# Substitutions at the interface between a nanobody and a Thermoproteaceae thioesterase

## The starting interface

The starting design was a 120-residue nanobody (VHH) modelled against a thioesterase from Thermoproteaceae. All structures and outcomes described here were computed, and none was measured in an experiment.

Target sequence: MPFEIKFHIYWSQTDAAGIVHFSEFFSIVEHAEEELYRAKGVLEVHGRMPRVEAYAVFKSPLRRGDVARVVLRPLELREKAVKYGFEIYNETTGLLSATGHIVAVCVENEGGRLKSTKCPSELIEAWRSVE

Starting nanobody sequence: QVQLVESGGALVQPGGSLRLSCAASGRTVSDFSMRWYRQAPGKEREWVAYIQPESNNTLYEDSVKGRFTISRDDARNTVYLQMNSLKPEDTAVYYCAASNWKSWSVRTYWGQGTQVTVSS

Computed backbone of the complex, before any changes:
């Protein structure tokens, strides 16, 4: 079962017209990713996996006061990277708001330089559990 | 390098209590995230409990909430799992895990495990 979570859209996430700016959609996705990691006991990985690809198609707006439902699922689990898909539904209007994917890599610090490395098995297990 | 040694696993009756310990050596783990996992025969390993290093916030898998408590004693470099109201479904090998990803290294250290058996 894919991971799902709902958020209220806060005033601070919107522009003067009360609409979520397109770049804020990735923050919403990242918040959902953090909640998946919290739910699966791998919270500390959040913010420590560089993003190498972010892609989105925007279908309809999110407005201040709306409820967004974010759905996350793995698309490709590689030795050194996770590619996951997202769908964002506007639960208030019943419309799909955005779809896309993120590719994040597992790294280690070697003498001040980041080098790709094998992803921890518990991180991969967390993503498999929401296939 | 961090070495983790679990202890305290035993045979207990349903409804009983047990306290597991995870002693760390090689370096202090006060700034590590500490976790308990368990694996029943023929099943995938599952996360049980998590404690953050700075805030000491705790998180639990739903089936153990209210029954299990993770805690840490940084002076003894040790992590505990207090298990109450034990059920046959809690039967597993319990593993301690430690991670410190502050330097962007995603390494996890694992103990060898301790057996918990809940049966009448």
């Amino acid at each position: 079962m894919p991971f799902e979570i709902k958020f209220h859209i806060y005033w601070s996430q919107t522009d003067a017209a009360g609409i979520v700016h397109f770049s804020e959609f990735f923050s919403i996705v990242e918040h959902a990713e953090e909640e998946l990691y919290r739910a699966k006991g791998v919270l500390e990985v959040h913010g420590r996996m560089p993003r190498v690809e972010a892609y989105a198609v925007f279908k309809s707006p999110l407005r201040r006061g709306d409820v967004a439902r974010v759905v996350l699922r793995p698309l490709e689990l590689r030795e050194k990277a996770v590619k996951y898909g997202f769908e964002i539904y506007n639960e208030t209007t019943g419309l799909l708001s955005a779809t896309g994917h993120i590719v994040a890599v597992c790294v280690e610090n070697e003498g001040g330089r980041l080098k790709s490395t094998k992803c921890p098995s518990e991180l991969i297990e967390a993503w498999r559990s929401v296939e | 390098q961090v070495q983790l040694v679990e202890s305290g696993g035993a045979l207990v009756q349903p409804g009983g209590s047990l306290r597991l310990s995870c002693a760390a050596s090689g370096r202090t783990v006060s700034d590590f995230s500490m976790r308990w996992y368990r694996q029943a025969p023929g099943k995938e390993r599952e996360w049980v409990a998590y404690i953050q290093p700075e805030s000491n916030n705790t998180l639990y898998e739903d089936s153990v909430k209210g029954r299990f408590t993770i805690s840490r004693d940084d002076a003894r470099n040790t992590v505990y799992l207090q298990m109450n109201s034990l059920k046959p479904e809690d039967t597993a090998v319990y593993y301690c895990a430690a991670s410190n990803w502050k330097s962007w290294s995603v390494r996890t250290y694992w103990g060898q495990g301790t057996q918990v058996t809940v049966s009448s």

Residues are numbered sequentially along each chain, not by an antibody scheme.

The nanobody used its framework as well as its three CDR loops. Binder R35 formed salt bridges with the target's helical residues E44 and E122, and binder R45 paired with target E125. Binder W47, Y50 and L59 lay along the target stretch from R38 to E44. In CDR3, W101 and V106 both reached target P120, while W104 rested against target R48, P50, V107 and L114.

## CDR3 along the target's strands and loops

The first design, S105R, ranked far worse than the start. Binder S105 had rested against target E108, but the arginine variant could not be placed reliably, despite offering a positive charge near that glutamate.

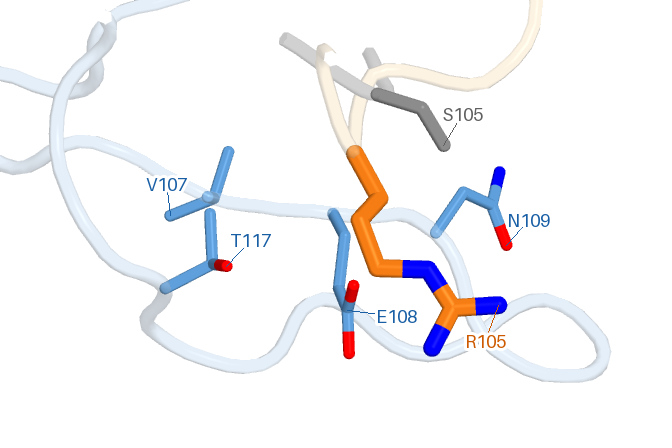
S105R is shown with the old side chain in gray, the new one in orange, and target V107, E108, N109 and T117 in blue. Throughout, dashed lines are the polar contacts of just the one model drawn; some don't hold up in repeat predictions, and the text doesn't count them.

With S105V, predicted affinity also decreased sharply. Valine replaced the hydroxyl beside target E108 with a branched, nonpolar group, but no dependable pose emerged to show whether that was the cause.

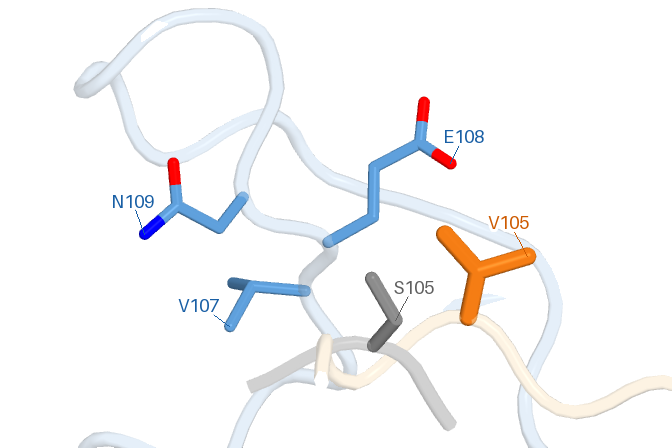
S105V is shown beside target V107, E108 and N109.

S103K left the ranking about the same and was not kept. The serine had only grazed target N109, and the lysine only grazed target R48 and N109, suggesting a peripheral position.

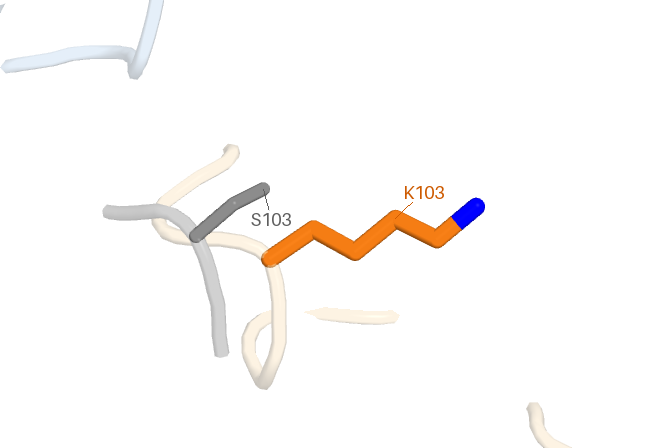
S103K is shown, with no target residue near enough to draw.

W101F made little difference to predicted affinity and was also set aside. Phenylalanine lost the tryptophan's packing with target E44, V45 and P120 but retained the backbone hydrogen bond to target R48, so that packing appeared dispensable.

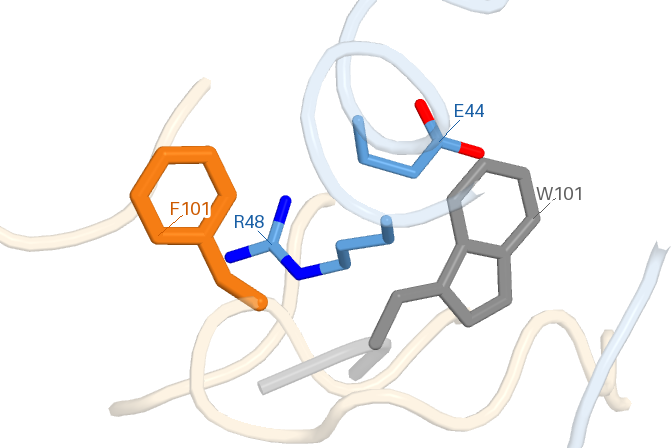
W101F is shown with target E44 and R48, the old binder laid onto the new pose.

Combining W101F with V106Y was predicted to destabilize the complex severely. Binder V106 had contacted target C106 and P120, whereas the double variant had no reliable placement. Since W101F alone was neutral, the loss probably came from the tyrosine or from the pairing.

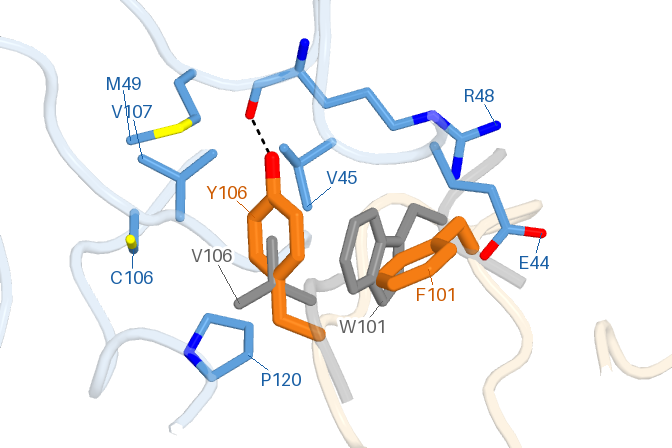
V106Y and W101F are shown among target residues including E44, V45, R48, C106 and P120.

## The target's helices and the R48 loop

The modelled interface improved with S33V and T108S together. Binder V33 still lay against target E44, and binder S108 kept the hydrogen bond to target E122 without the threonine's packing. Elsewhere, binder S99 gained a hydrogen bond to target E44 and binder N100 a backbone hydrogen bond to target R48, while W101 lost its packing with target V45 and P120. The added polar contacts may have helped, although neither substitution could be credited alone. Both were carried forward in what became the best design so far.

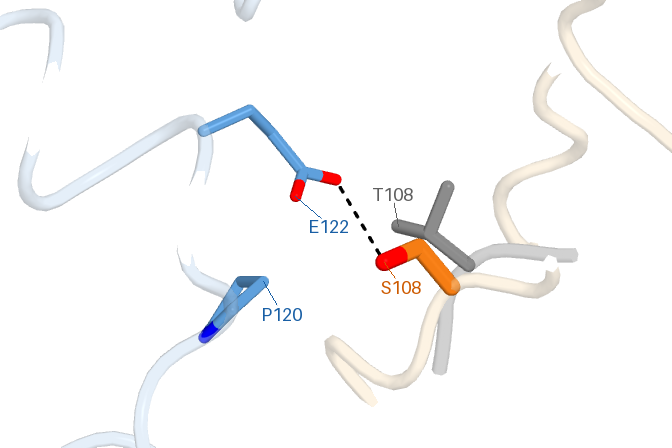
T108S is shown with target P120 and E122.

A design adding S99R and V106P ranked far worse than the best design so far. Binder S99 had hydrogen-bonded to target E44, and V106 had shared a backbone hydrogen bond with target V107. Proline restricts the backbone and lacks an amide hydrogen, and arginine is much longer than serine. Either could have disturbed CDR3, but the pose was too uncertain to tell.

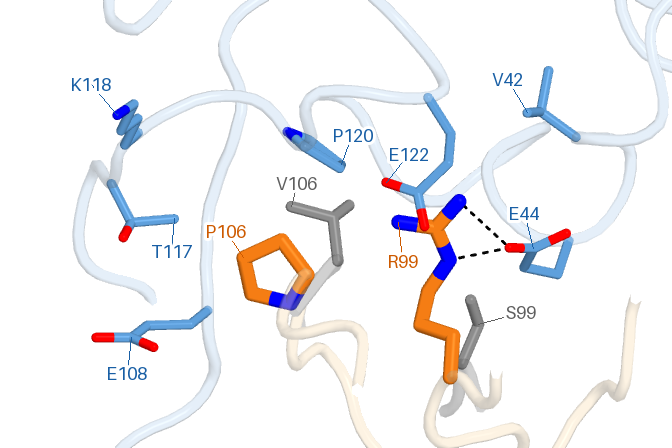
V106P and S99R are shown among target residues including V42, E44, E108, P120 and E122.

Predicted affinity decreased with L59F and N100D. Neither new residue held a steady contact, so the leucine's packing against target R38 and the asparagine's backbone bond to target R48 disappeared. Hydrogen bonds from binder R35 to target G41 and from binder Y50 to target E44 were lost too, and the cost could not be divided between the substitutions.

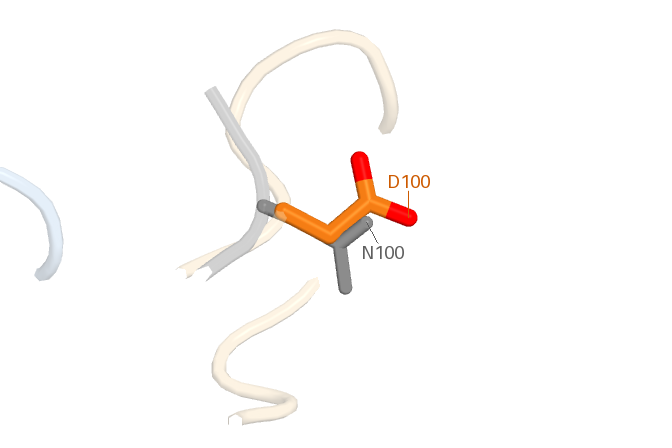
N100D is shown, with no target residue within drawing distance.

R35H with L59Y made the modelled interface deteriorate greatly, leaving no trustworthy pose. Binder R35 had bridged target E44 and E122, which a shorter, mostly neutral histidine would probably struggle to do. Replacing the leucine beside target R38 may also have contributed.

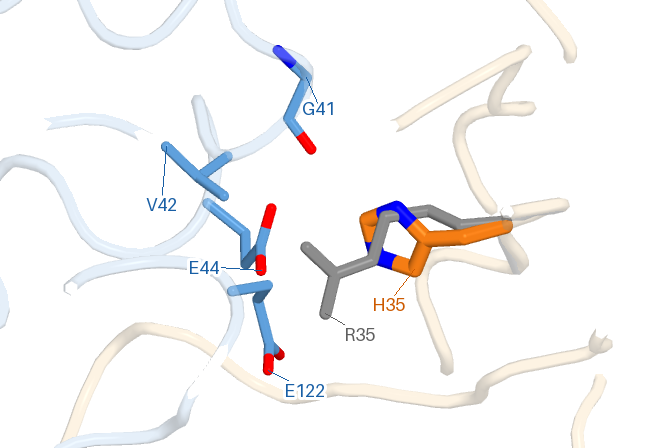
R35H is shown with target G41, V42, E44 and E122, the variant laid onto the earlier design's pose.

The pair S99Y and V106S ranked far worse. It removed both the small hydrogen-bond partner of target E44 and the nonpolar side chain against target C106 and P120. The variant could not be placed with confidence, and which loss mattered more remained unknown.

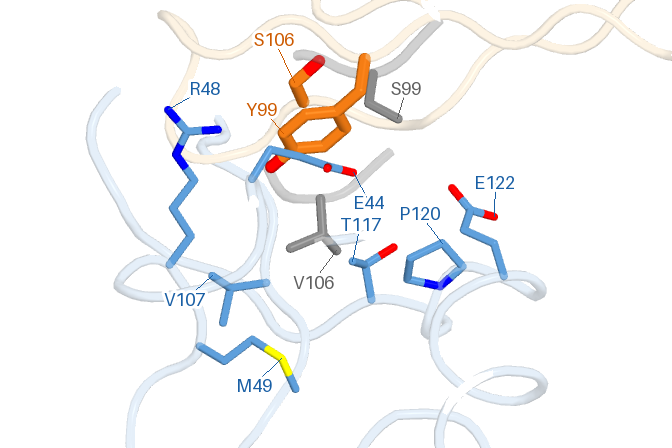
V106S and S99Y are shown near target E44, R48, V107, P120 and E122, the variant laid onto the earlier design's pose.

## CDR3 between target L114 and P120

S105R, now in the presence of V33 and S108, again lowered predicted affinity sharply. Here the serine had touched target E108 and hydrogen-bonded to the backbone of target N109. Losing that bond may have mattered, though the variant gave no reliable contacts to compare.

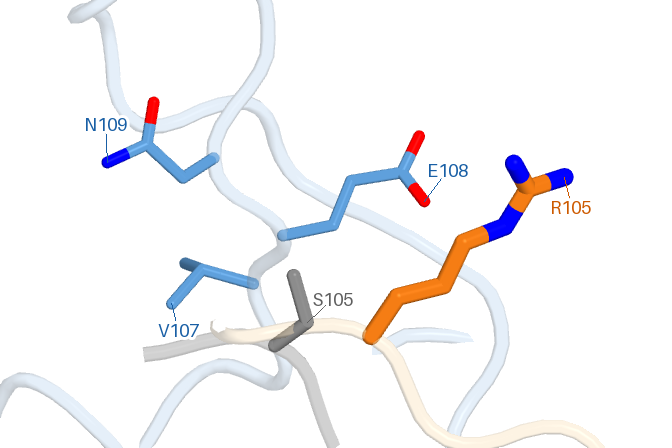
S105R is shown next to target V107, E108 and N109.

Together, W104H and S108K were predicted to destabilize the complex strongly. Binder W104 had spanned target R48, V107 and L114, and binder S108 had hydrogen-bonded to target E122. With a smaller ring at one site and a long, charged chain at the other, the model settled on no convincing arrangement.

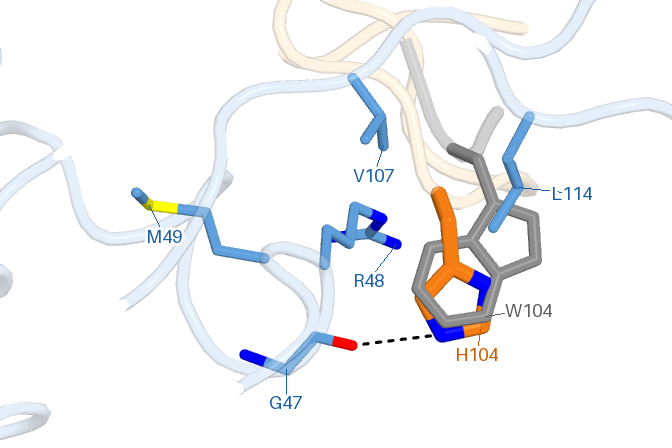
W104H is shown with target G47, R48, M49, V107 and L114.

The single substitution W104V ranked worse. Valine still reached target L114 but not R48 or V107, and binder R35, Y50 and S105 lost hydrogen bonds to the target. The broad indole ring apparently covered a surface that a small aliphatic group could not.

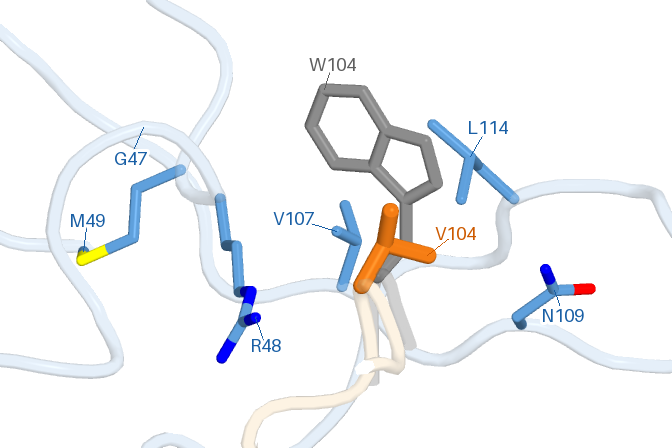
W104V is shown among target residues including R48, V107, N109 and L114.

With V106W, predicted affinity increased, and this became the best design so far. Tryptophan gave up the valine's contact with target C106 and backbone bond with target V107, kept target P120, and extended to target V45 and L123. Fuller coverage of this hydrophobic patch seemed to outweigh the loss of binder R35's salt bridge to target E122 and a hydrogen bond from binder Y50 to target E44.

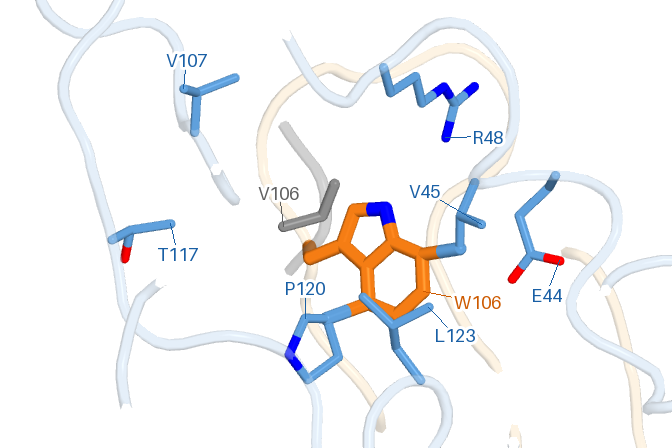
V106W is shown among target residues including E44, V45, V107, P120 and L123.

## Positions facing target L43, N109 and E122

Adding Q52E and S105R was predicted to stabilize the complex, and both were carried forward. Their own contacts did not explain the gain: before and after, binder position 52 only brushed target L43, and position 105 only brushed target E108. Elsewhere, binder W104 gained a backbone hydrogen bond with target N109, and W106 replaced W101 against target E44. S105R alone had twice ranked far worse, so its acceptance here may have depended on binder W106, E52 or both.

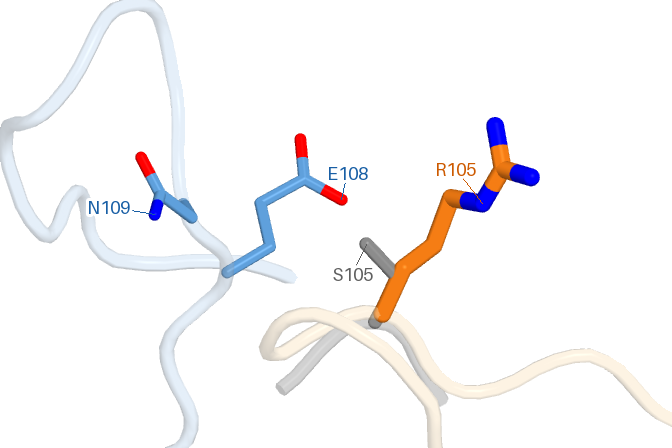
S105R is shown with target E108 and N109.

The modelled interface deteriorated greatly with S108H. Histidine kept the hydrogen bond to target E122 and added contact with target P120, while binder R35 regained its salt bridge to target E122. The contacts thus gave no reason for the decline.

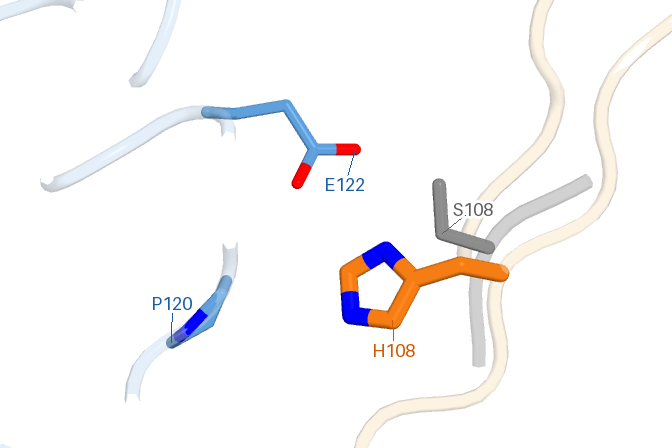
S108H is shown beside target P120 and E122.

S103K, made on the best design so far, ranked about the same and was not retained. Lysine, like serine, made only marginal contact with target N109.

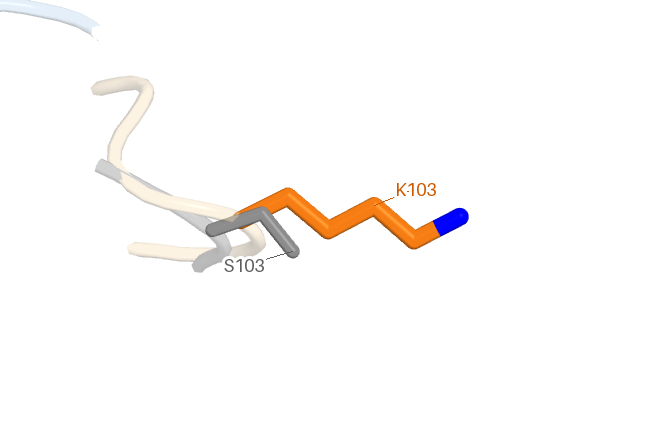
S103K is shown without target residues, as none lay close enough.

## The complete interface

The best design overall carried S33V, Q52E, S105R, V106W and T108S. It ranked far better than the start, and its interface was predicted with moderate confidence.

Final nanobody sequence: QVQLVESGGALVQPGGSLRLSCAASGRTVSDFVMRWYRQAPGKEREWVAYIEPESNNTLYEDSVKGRFTISRDDARNTVYLQMNSLKPEDTAVYYCAASNWKSWRWRSYWGQGTQVTVSS

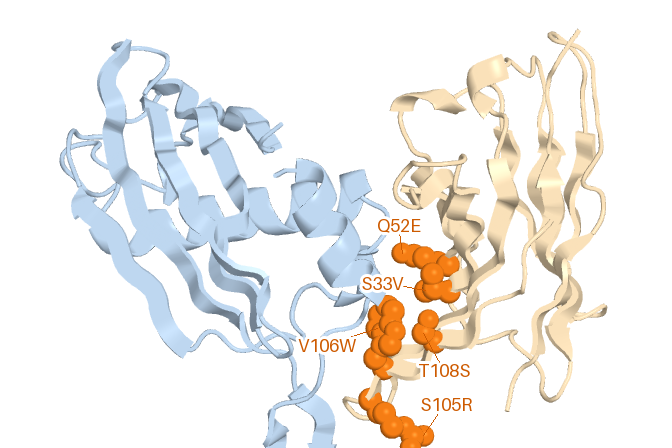
The final complex is shown with the target in pale blue, the binder in pale orange, and side chains that differ from the start as orange spheres.

Against this target, the predictions favored tryptophan at two CDR3 positions: W104 across target R48, V107 and L114, and W106 against target V45 and P120. Single substitutions supported both. Position 101, which bonded to target R48 through the backbone, tolerated phenylalanine as a lone change, and lysine at 103 made little difference.

On the target's acidic helices, the favored design used positive charges and small hydroxyl groups. Binder R35 and S99 engaged target E44, R45 paired with target E125, and S108 bonded to target E122. Binder V33, W47, Y50, L59 and W110 supplied the surrounding packing, although their individual contributions were not isolated.

The predictions disfavored valine at binder positions 104 and 105 and histidine at 108. Designs replacing R35, L59 or S99, or placing tyrosine, proline or serine at 106, also ranked worse or far worse, but each carried a second substitution. Arginine at 105 was accepted only alongside E52 and W106, so the predictions gave no support for using it alone.